Designing a minibinder for a Bacteroidota phosphopantetheine binding protein

Target, phosphopantetheine binding protein: MEINIKQKISDILQDLTQSEYQDIFEGCENDQERLQLLTSESMLALVFISSLEDEFSIEFEDDELDVNFFSSTELVENIIKKHLALV

Starting binder: NKFDKKWVLKRSIKYLKKDLKKIGGIEDVEEDEDYLDEDISDEELLEIAEILDDIVEKHGGKFSFRMNIIKDVVAEFIAEQ

In silico complex, binder last:
């Protein structure tokens, strides 16, 4: 299975920039910056987590969801790969 | 496109009920309790607050990261009323 997890993460982040919180993302030049800003608003963090679970049909473990989850798009990708690595 | 606050709350309720069931807090029918209307009512917000209170009582006051952000979101919705 070759799912472009990185692209899906990017798509979700871009969707968040089209929300009522779009002003927070002004000036961001990449997905890493957008990801790191999600913790500034609990709604953004919650939507991001929920969108990923819905997109990939997975359920994150509570110990996977901490401030480090939002520190790197690579970490997010790796956690998702772990859940999908059954392929 | 607008954030769908109702969608987020609906998912949050499902998550909280699932977590509460894991710790033995409720015995429920569990499926298909999804006739959520389009608007989040004060009654639904109260239900979420009651679920959070039950979790605190059963977990000894420990909230996961996800539970904490749900609590913050619920508080924001209540403040907006």
């Amino acid at each position: 299975m070759e799912i472009n997890i990185k692209q899906k993460i990017s798509d979700i982040l871009q969707d968040l920039t089209q929300s009522e919180y779009q002003d927070i993302f002004e000036g961001c030049e990449n997905d890493q910056e957008r990801l790191q800003l999600l913790t500034s608003e609990s709604m953004l963090a919650l939507v991001f987590i929920s969108s990923l679970e819905d997109e990939f049909s997975i359920e994150f473990e509570d110990d996977e969801l901490d401030v480090n989850f939002f520190s790197s798009t690579e970490l997010v990708e790796n956690i998702i790969k772990k859940h999908l690595a059954l392929v | 496109n607008k954030f769908d606050k109702k969608w987020v709350l609906k998912r949050s309720i499902k998550y909280l009920k699932k977590d509460l069931k894991k710790i033995g807090g409720i015995e429920d029918v569990e499926e298909d309790e999804d006739y959520l209307d389009e608007d989040i009512s004060d009654e639904e917000l109260l239900e979420i607050a009651e679920i959070l209170d039950d979790i605190v009582e059963k977990h000894g006051g420990k909230f996961s990261f996800r539970m904490n952000i749900i609590k913050d979101v619920v508080a924001e919705f209540i403040a907006e009323q």

All structures and binding effects described here are model predictions, not experimental findings.

(1) Problem: How does R11K+S64V+F65M+E76F compare with the starting binder? Solution: It brings a large predicted loss, so the start remains the running best. The candidate cannot be placed reliably on the target. Binder F65 originally lies against target L65, D66 and F70, and flexible methionine may replace its ring poorly, though four simultaneous mutations obscure the cause.

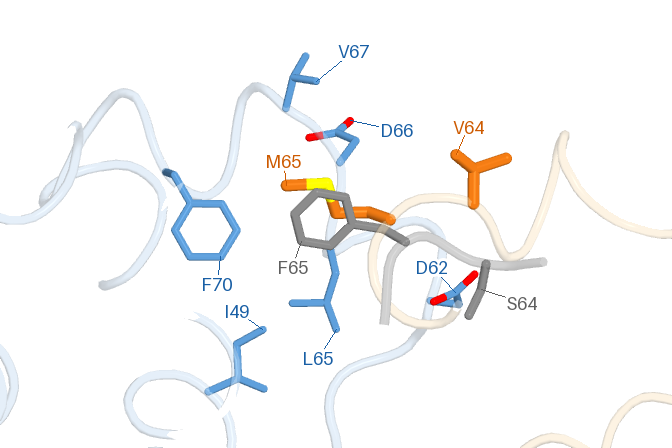
F65M+S64V near target D62, L65 and F70, with old side chains gray, new ones orange and target residues blue. These views use one predicted model apiece and draw its polar contacts as dashes; the text follows the consensus of the predictions, so the two can differ.

(2) Problem: What follows from F3P+K10Y+R66E+N68Q? Solution: The candidate underperforms badly in silico, and its binding geometry is uncertain. Binder F3 loses the ring that met target L16, Y21, L44 and V47. R66E puts an acid where arginine paired with target E53, possibly causing repulsion.

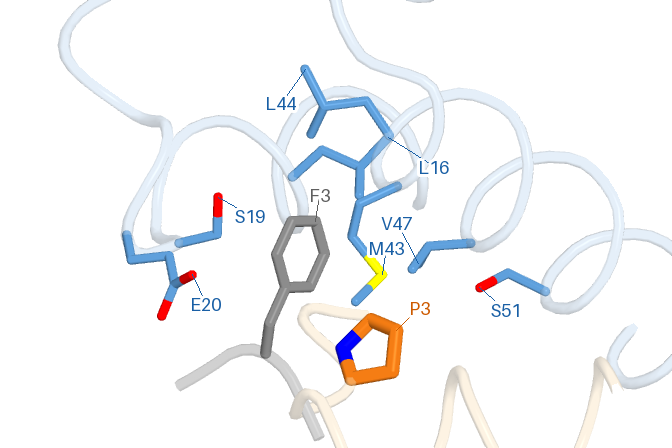
F3P, overlaid on the earlier pose, near target L16, L44 and V47.

(3) Problem: How does F3D+S12T fare? Solution: It is a poorer predicted binder. Binder D3 has no lasting contact, while T12, like the serine, only grazes target L46. A charge may be unwelcome beside the largely hydrophobic patch that F3 occupied.

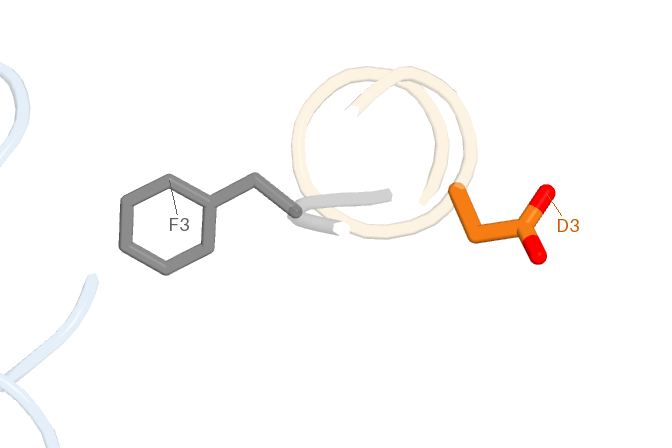
F3D, with the old binder overlaid on the new pose.

(4) Problem: What does N1S+F3A do? Solution: It is predicted to be tolerated, with no real change, and is not kept. Binder A3 gives up the ring's contacts, and S1 merely brushes target E20. The contacts do not explain why this costs so little.

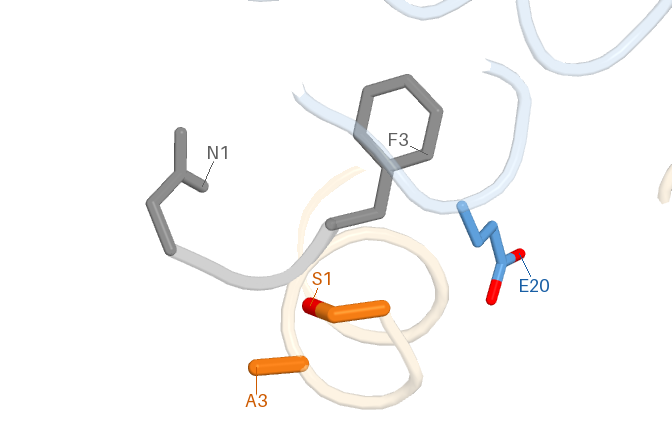
N1S+F3A near target E20, with the old binder overlaid on the new pose.

(5) Problem: What is the effect of N1P+V73D? Solution: The pair is predicted to be severely damaging, leaving no dependable bound arrangement. Binder V73, in helix 4, nestles against target S42, M43 and L46. Burying a carboxylate there is probably costly, whereas N1 has no steady contact to lose.

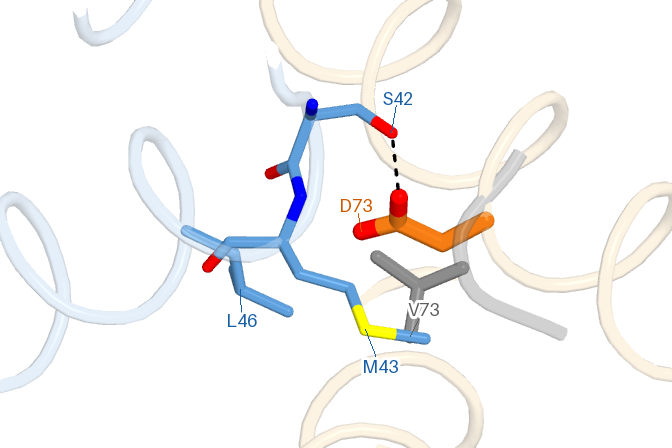
V73D beside target S42, M43 and L46.

(6) Problem: How does S64A+F65Y compare? Solution: It underperforms in silico. Binder Y65 keeps the ring's partners and adds target V67, but A64 loses the loop's contact with target D62. Helix 1 also trades contacts: Y15 gains target L46 and E53, while R11 loses its salt bridge to E53. A broader contact at one site need not improve the whole.

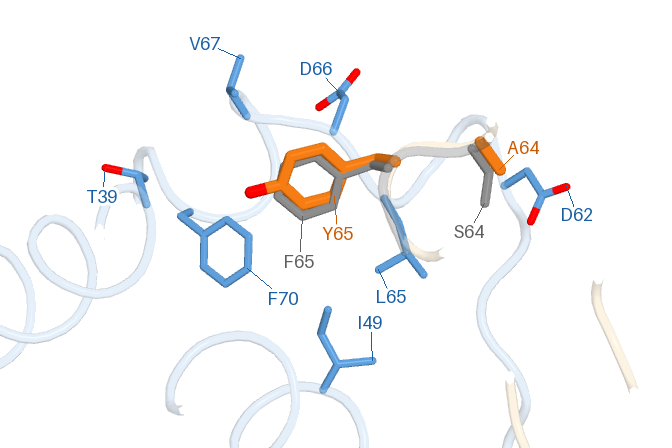
S64A+F65Y near target D62, L65, V67 and F70.

(7) Problem: What happens with K18R+V73E? Solution: A much weaker binder is expected, and its placement is unresolved. K18R preserves the charge that pairs with target E59, so suspicion falls on V73E, another acid facing hydrophobic target M43 and L46.

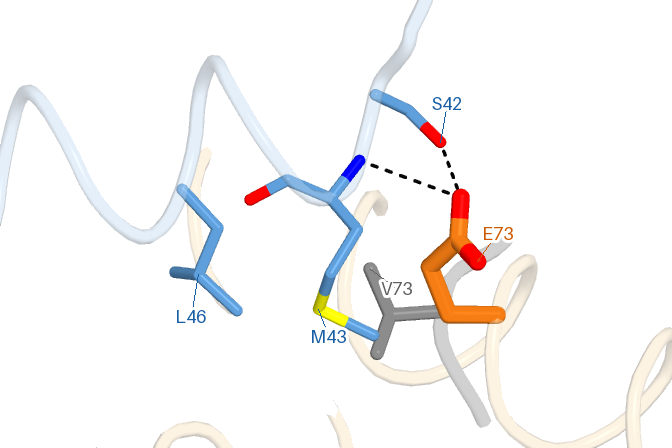
V73E beside target S42, M43 and L46.

(8) Problem: How does R11A+F65P fare? Solution: The predicted loss is large, with no trustworthy complex. Alanine cannot reproduce binder R11's salt bridge to target E53. Proline removes the ring resting on target L65 and F70 and constrains the backbone of helix 4. Their effects cannot be separated.

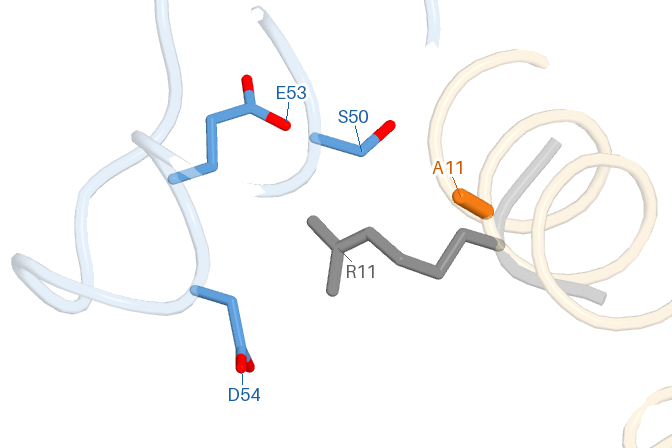
R11A, overlaid on the earlier pose, near target S50, E53 and D54.

(9) Problem: What does S64R+F65K do? Solution: It gives a far poorer predicted binder that finds no convincing position. Positive charges might seem suited to target D62 and D66, but target L65 and F70 probably prefer phenylalanine's flat, nonpolar face.

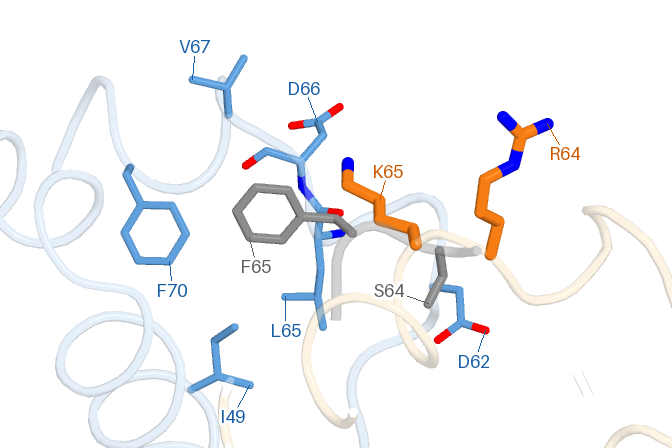
S64R+F65K, overlaid on the earlier pose, near target D62, L65, D66 and F70.

(10) Problem: What follows from F3A+W7F? Solution: The candidate roughly matches the running best in silico and is set aside. Binder A3 again disengages, while F7 retains tryptophan's contacts with target S50 and D54 and adds S51. The smaller ring appears adequate here.

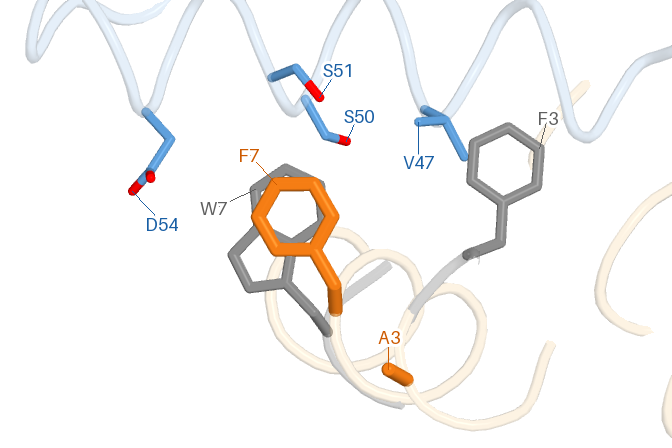
F3A+W7F near target S50, S51 and D54, with the old binder overlaid on the new pose.

(11) Problem: How does N1H+K18Y compare? Solution: It is expected to be a weaker binder. Binder H1 gains a backbone hydrogen bond with target E20, but neutral Y18 forfeits the salt bridge to target E59. This suggests that positive charge is useful at binder position 18.

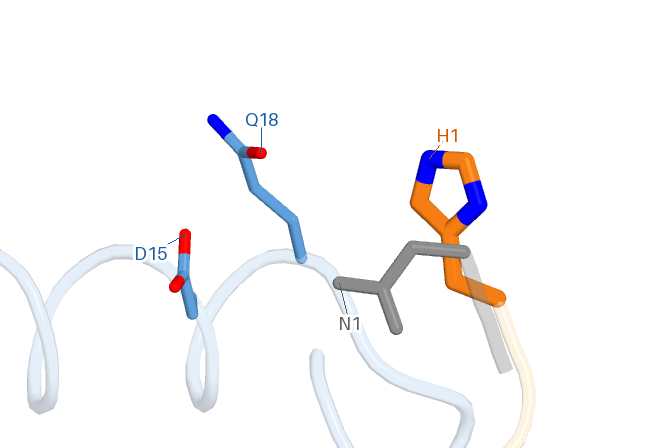
N1H near target D15 and Q18.

(12) Problem: What is the effect of K2N+V8I+R11N+D32Y? Solution: It yields a predicted gain and becomes the running best. Binder N11 hydrogen bonds to target S50, and binder K14 takes over the salt bridge with target E53. Binder I8 keeps target M43 but loses L46, while binder W7 gains target V47 and a hydrogen bond to D54. Binder N2 and Y32 make no steady contact, so the reorganized helix 1 contacts are the likelier cause.

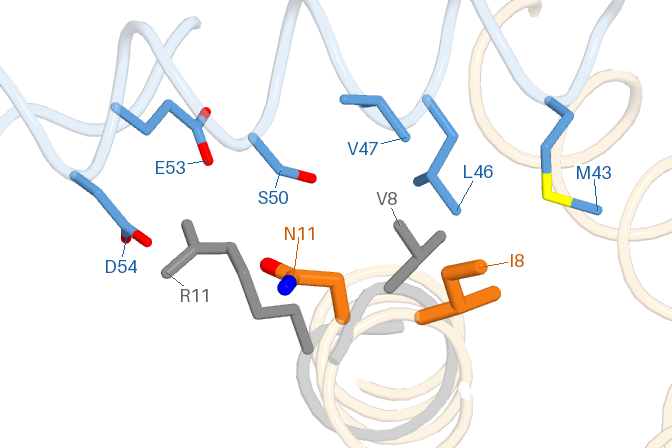
V8I+R11N near target M43, L46, S50 and E53.

(13) Problem: How does F3M+E80D fare against this running best? Solution: It is predicted to be damaging. Binder M3 holds target Y21 and V47 but lets go of L16, S19, M43 and L44, suggesting that methionine covers this patch poorly. E80D relieves a close approach to the like-charged target E20, without an overall benefit.

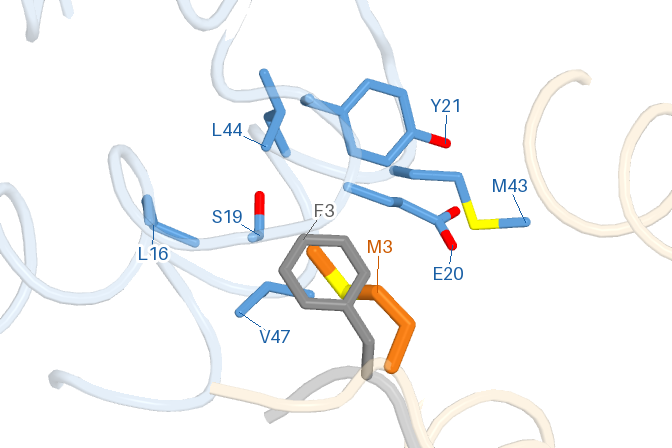
F3M among target L16, Y21, L44 and V47.

(14) Problem: What happens with I8F+S12Q+Y15N+K18D? Solution: The candidate underperforms heavily in silico. Binder F8 spreads from target M43 onto L46, V47 and S50, binder Q12 meets L46, and the binder shifts. Binder N15 loses tyrosine's hydrogen bonds to target S50 and E53, and binder D18 loses the pairing with target E59. Extra bulk apparently cannot replace those polar links.

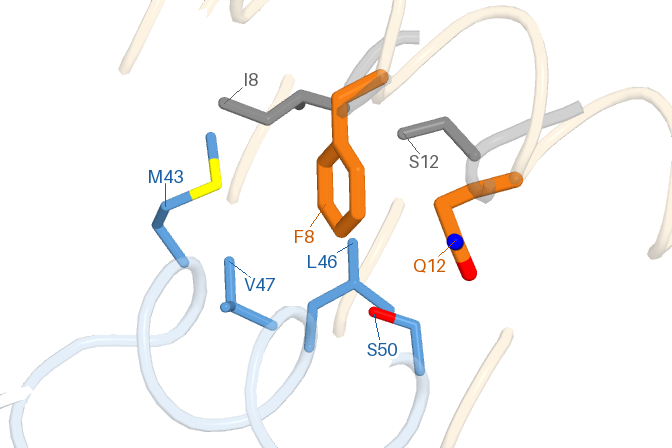
I8F+S12Q near target M43, L46, V47 and S50.

(15) Problem: What does I69W+D72T do? Solution: A large predicted loss follows. Binder W69 touches target I49 instead of L46, T72 loses aspartate's hydrogen bond to target S42, and binder F65 parts from target F70. Either crowding by tryptophan or the missing bond could be responsible.

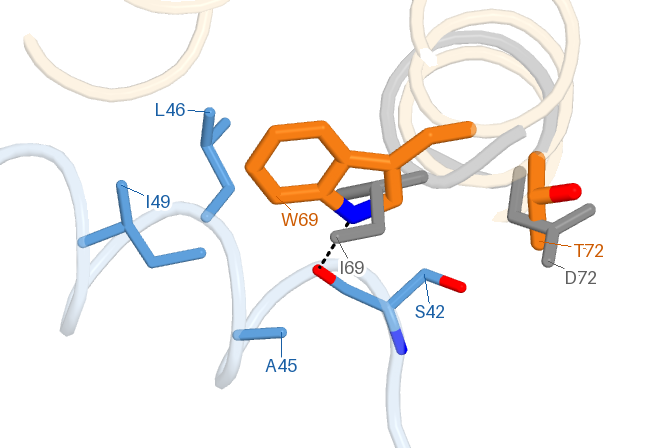
I69W+D72T near target S42, A45, L46 and I49.

(16) Problem: How does W7F+I70V compare? Solution: It outperforms the running best in silico, and both mutations are carried forward. Binder F7 keeps target S50 but loses V47 and the hydrogen bond to D54. Binder V70, like isoleucine, only skims target L46. Both side chains shrink, and the contacts do not explain the gain.

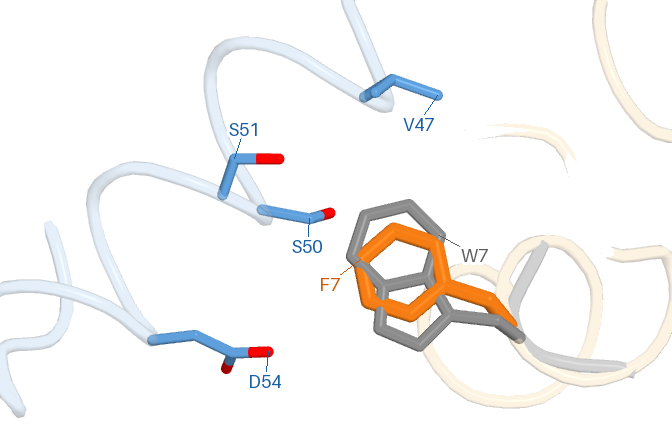
W7F near target V47, S50 and D54.

(17) Problem: What follows from K14Q+V73I? Solution: The result is a far poorer predicted binder. Neutral Q14 loses the salt bridge to target E53. Binder I73 keeps valine's partners, but the binder moves and its F3 leaves target L16 and L44. The lost charge, or extra bulk in a snug site, may be the cause.

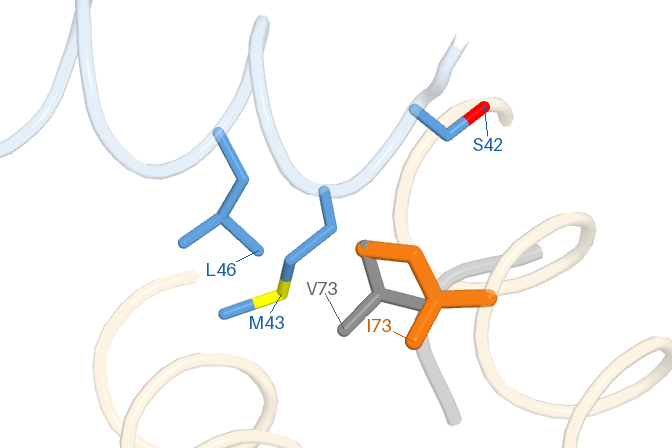
V73I beside target S42, M43 and L46.

(18) Problem: What is the effect of K18R+R66L? Solution: It is expected to be a stronger binder and becomes the running best. Binder R18 bridges target E53 and E59, where lysine reached only E59, and binder K14 adds target D54. Binder L66 stays against target L65 but surrenders arginine's links to target E53, D62 and the F60 backbone. Helix 1 may now satisfy the acidic patch, leaving leucine to suit a nonpolar neighbour.

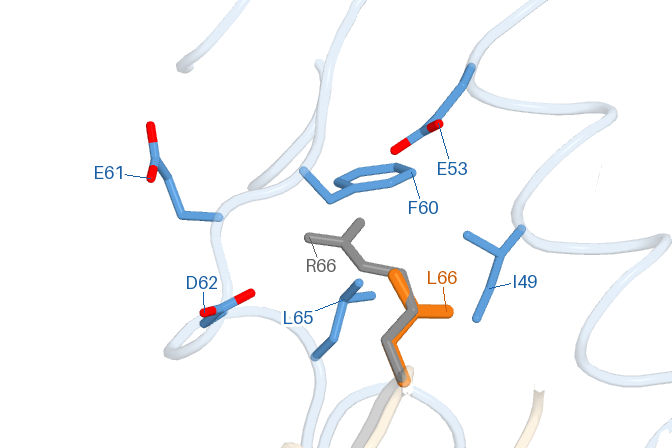
R66L near target E53, F60, D62 and L65.

(19) Problem: How does F3L+L66F fare? Solution: It is predicted to be strongly damaging and is not kept. Binder L3 loses target L16, S19 and a backbone hydrogen bond to E20. Binder F66 gains target L46 and I49, but binder I8 leaves target M43 and L46, perhaps displaced by the larger ring.

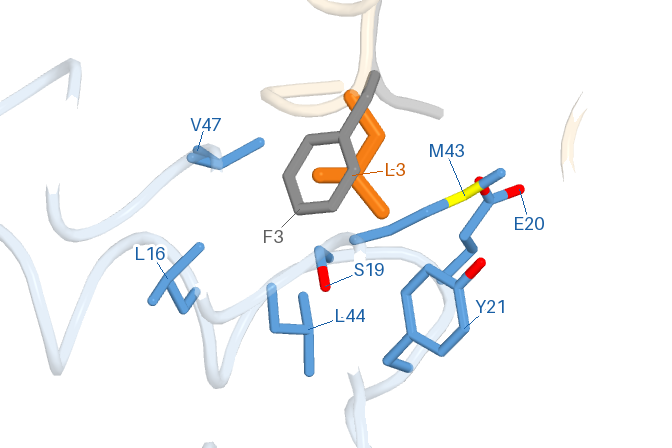
F3L among target L16, S19, Y21, L44 and V47.

The overall best is candidate 18, a far better predicted binder than the start, carrying K2N+W7F+V8I+R11N+K18R+D32Y+R66L+I70V.

Final binder: NNFDKKFILKNSIKYLKRDLKKIGGIEDVEEYEDYLDEDISDEELLEIAEILDDIVEKHGGKFSFLMNIVKDVVAEFIAEQ

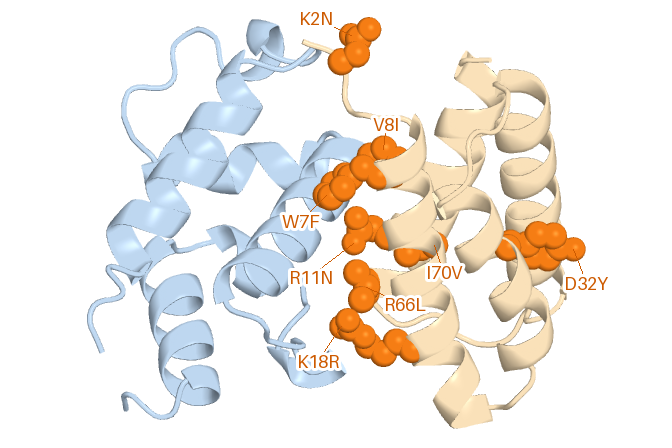
The final complex, with the target pale blue, the binder pale orange and side chains that differ from the start as orange spheres.

The predictions favor modest hydrophobic side chains, binder I8, I69 and V73, over the target surface around M43 and L46, with binder D72 hydrogen bonding to target S42. They favor phenylalanine at binder position 65, against target L65 and F70, with leucine beside it at 66. Binder F7 meets target V47, and F3 covers the patch around target Y21 and L44, although candidates with alanine at position 3 are tolerated in the starting design.

Along the target's polar stretch of S50, E53, D54 and E59, the predictions favor positive charges at binder positions 14 and 18, a hydrogen-bonding tyrosine at 15 and a small polar residue at 11. They disfavor acids at binder position 73, replacing F65, removing the charge at 14 or 18, and large rings at 8, 66 or 69. Because every candidate combines mutations, each single-position preference remains an inference.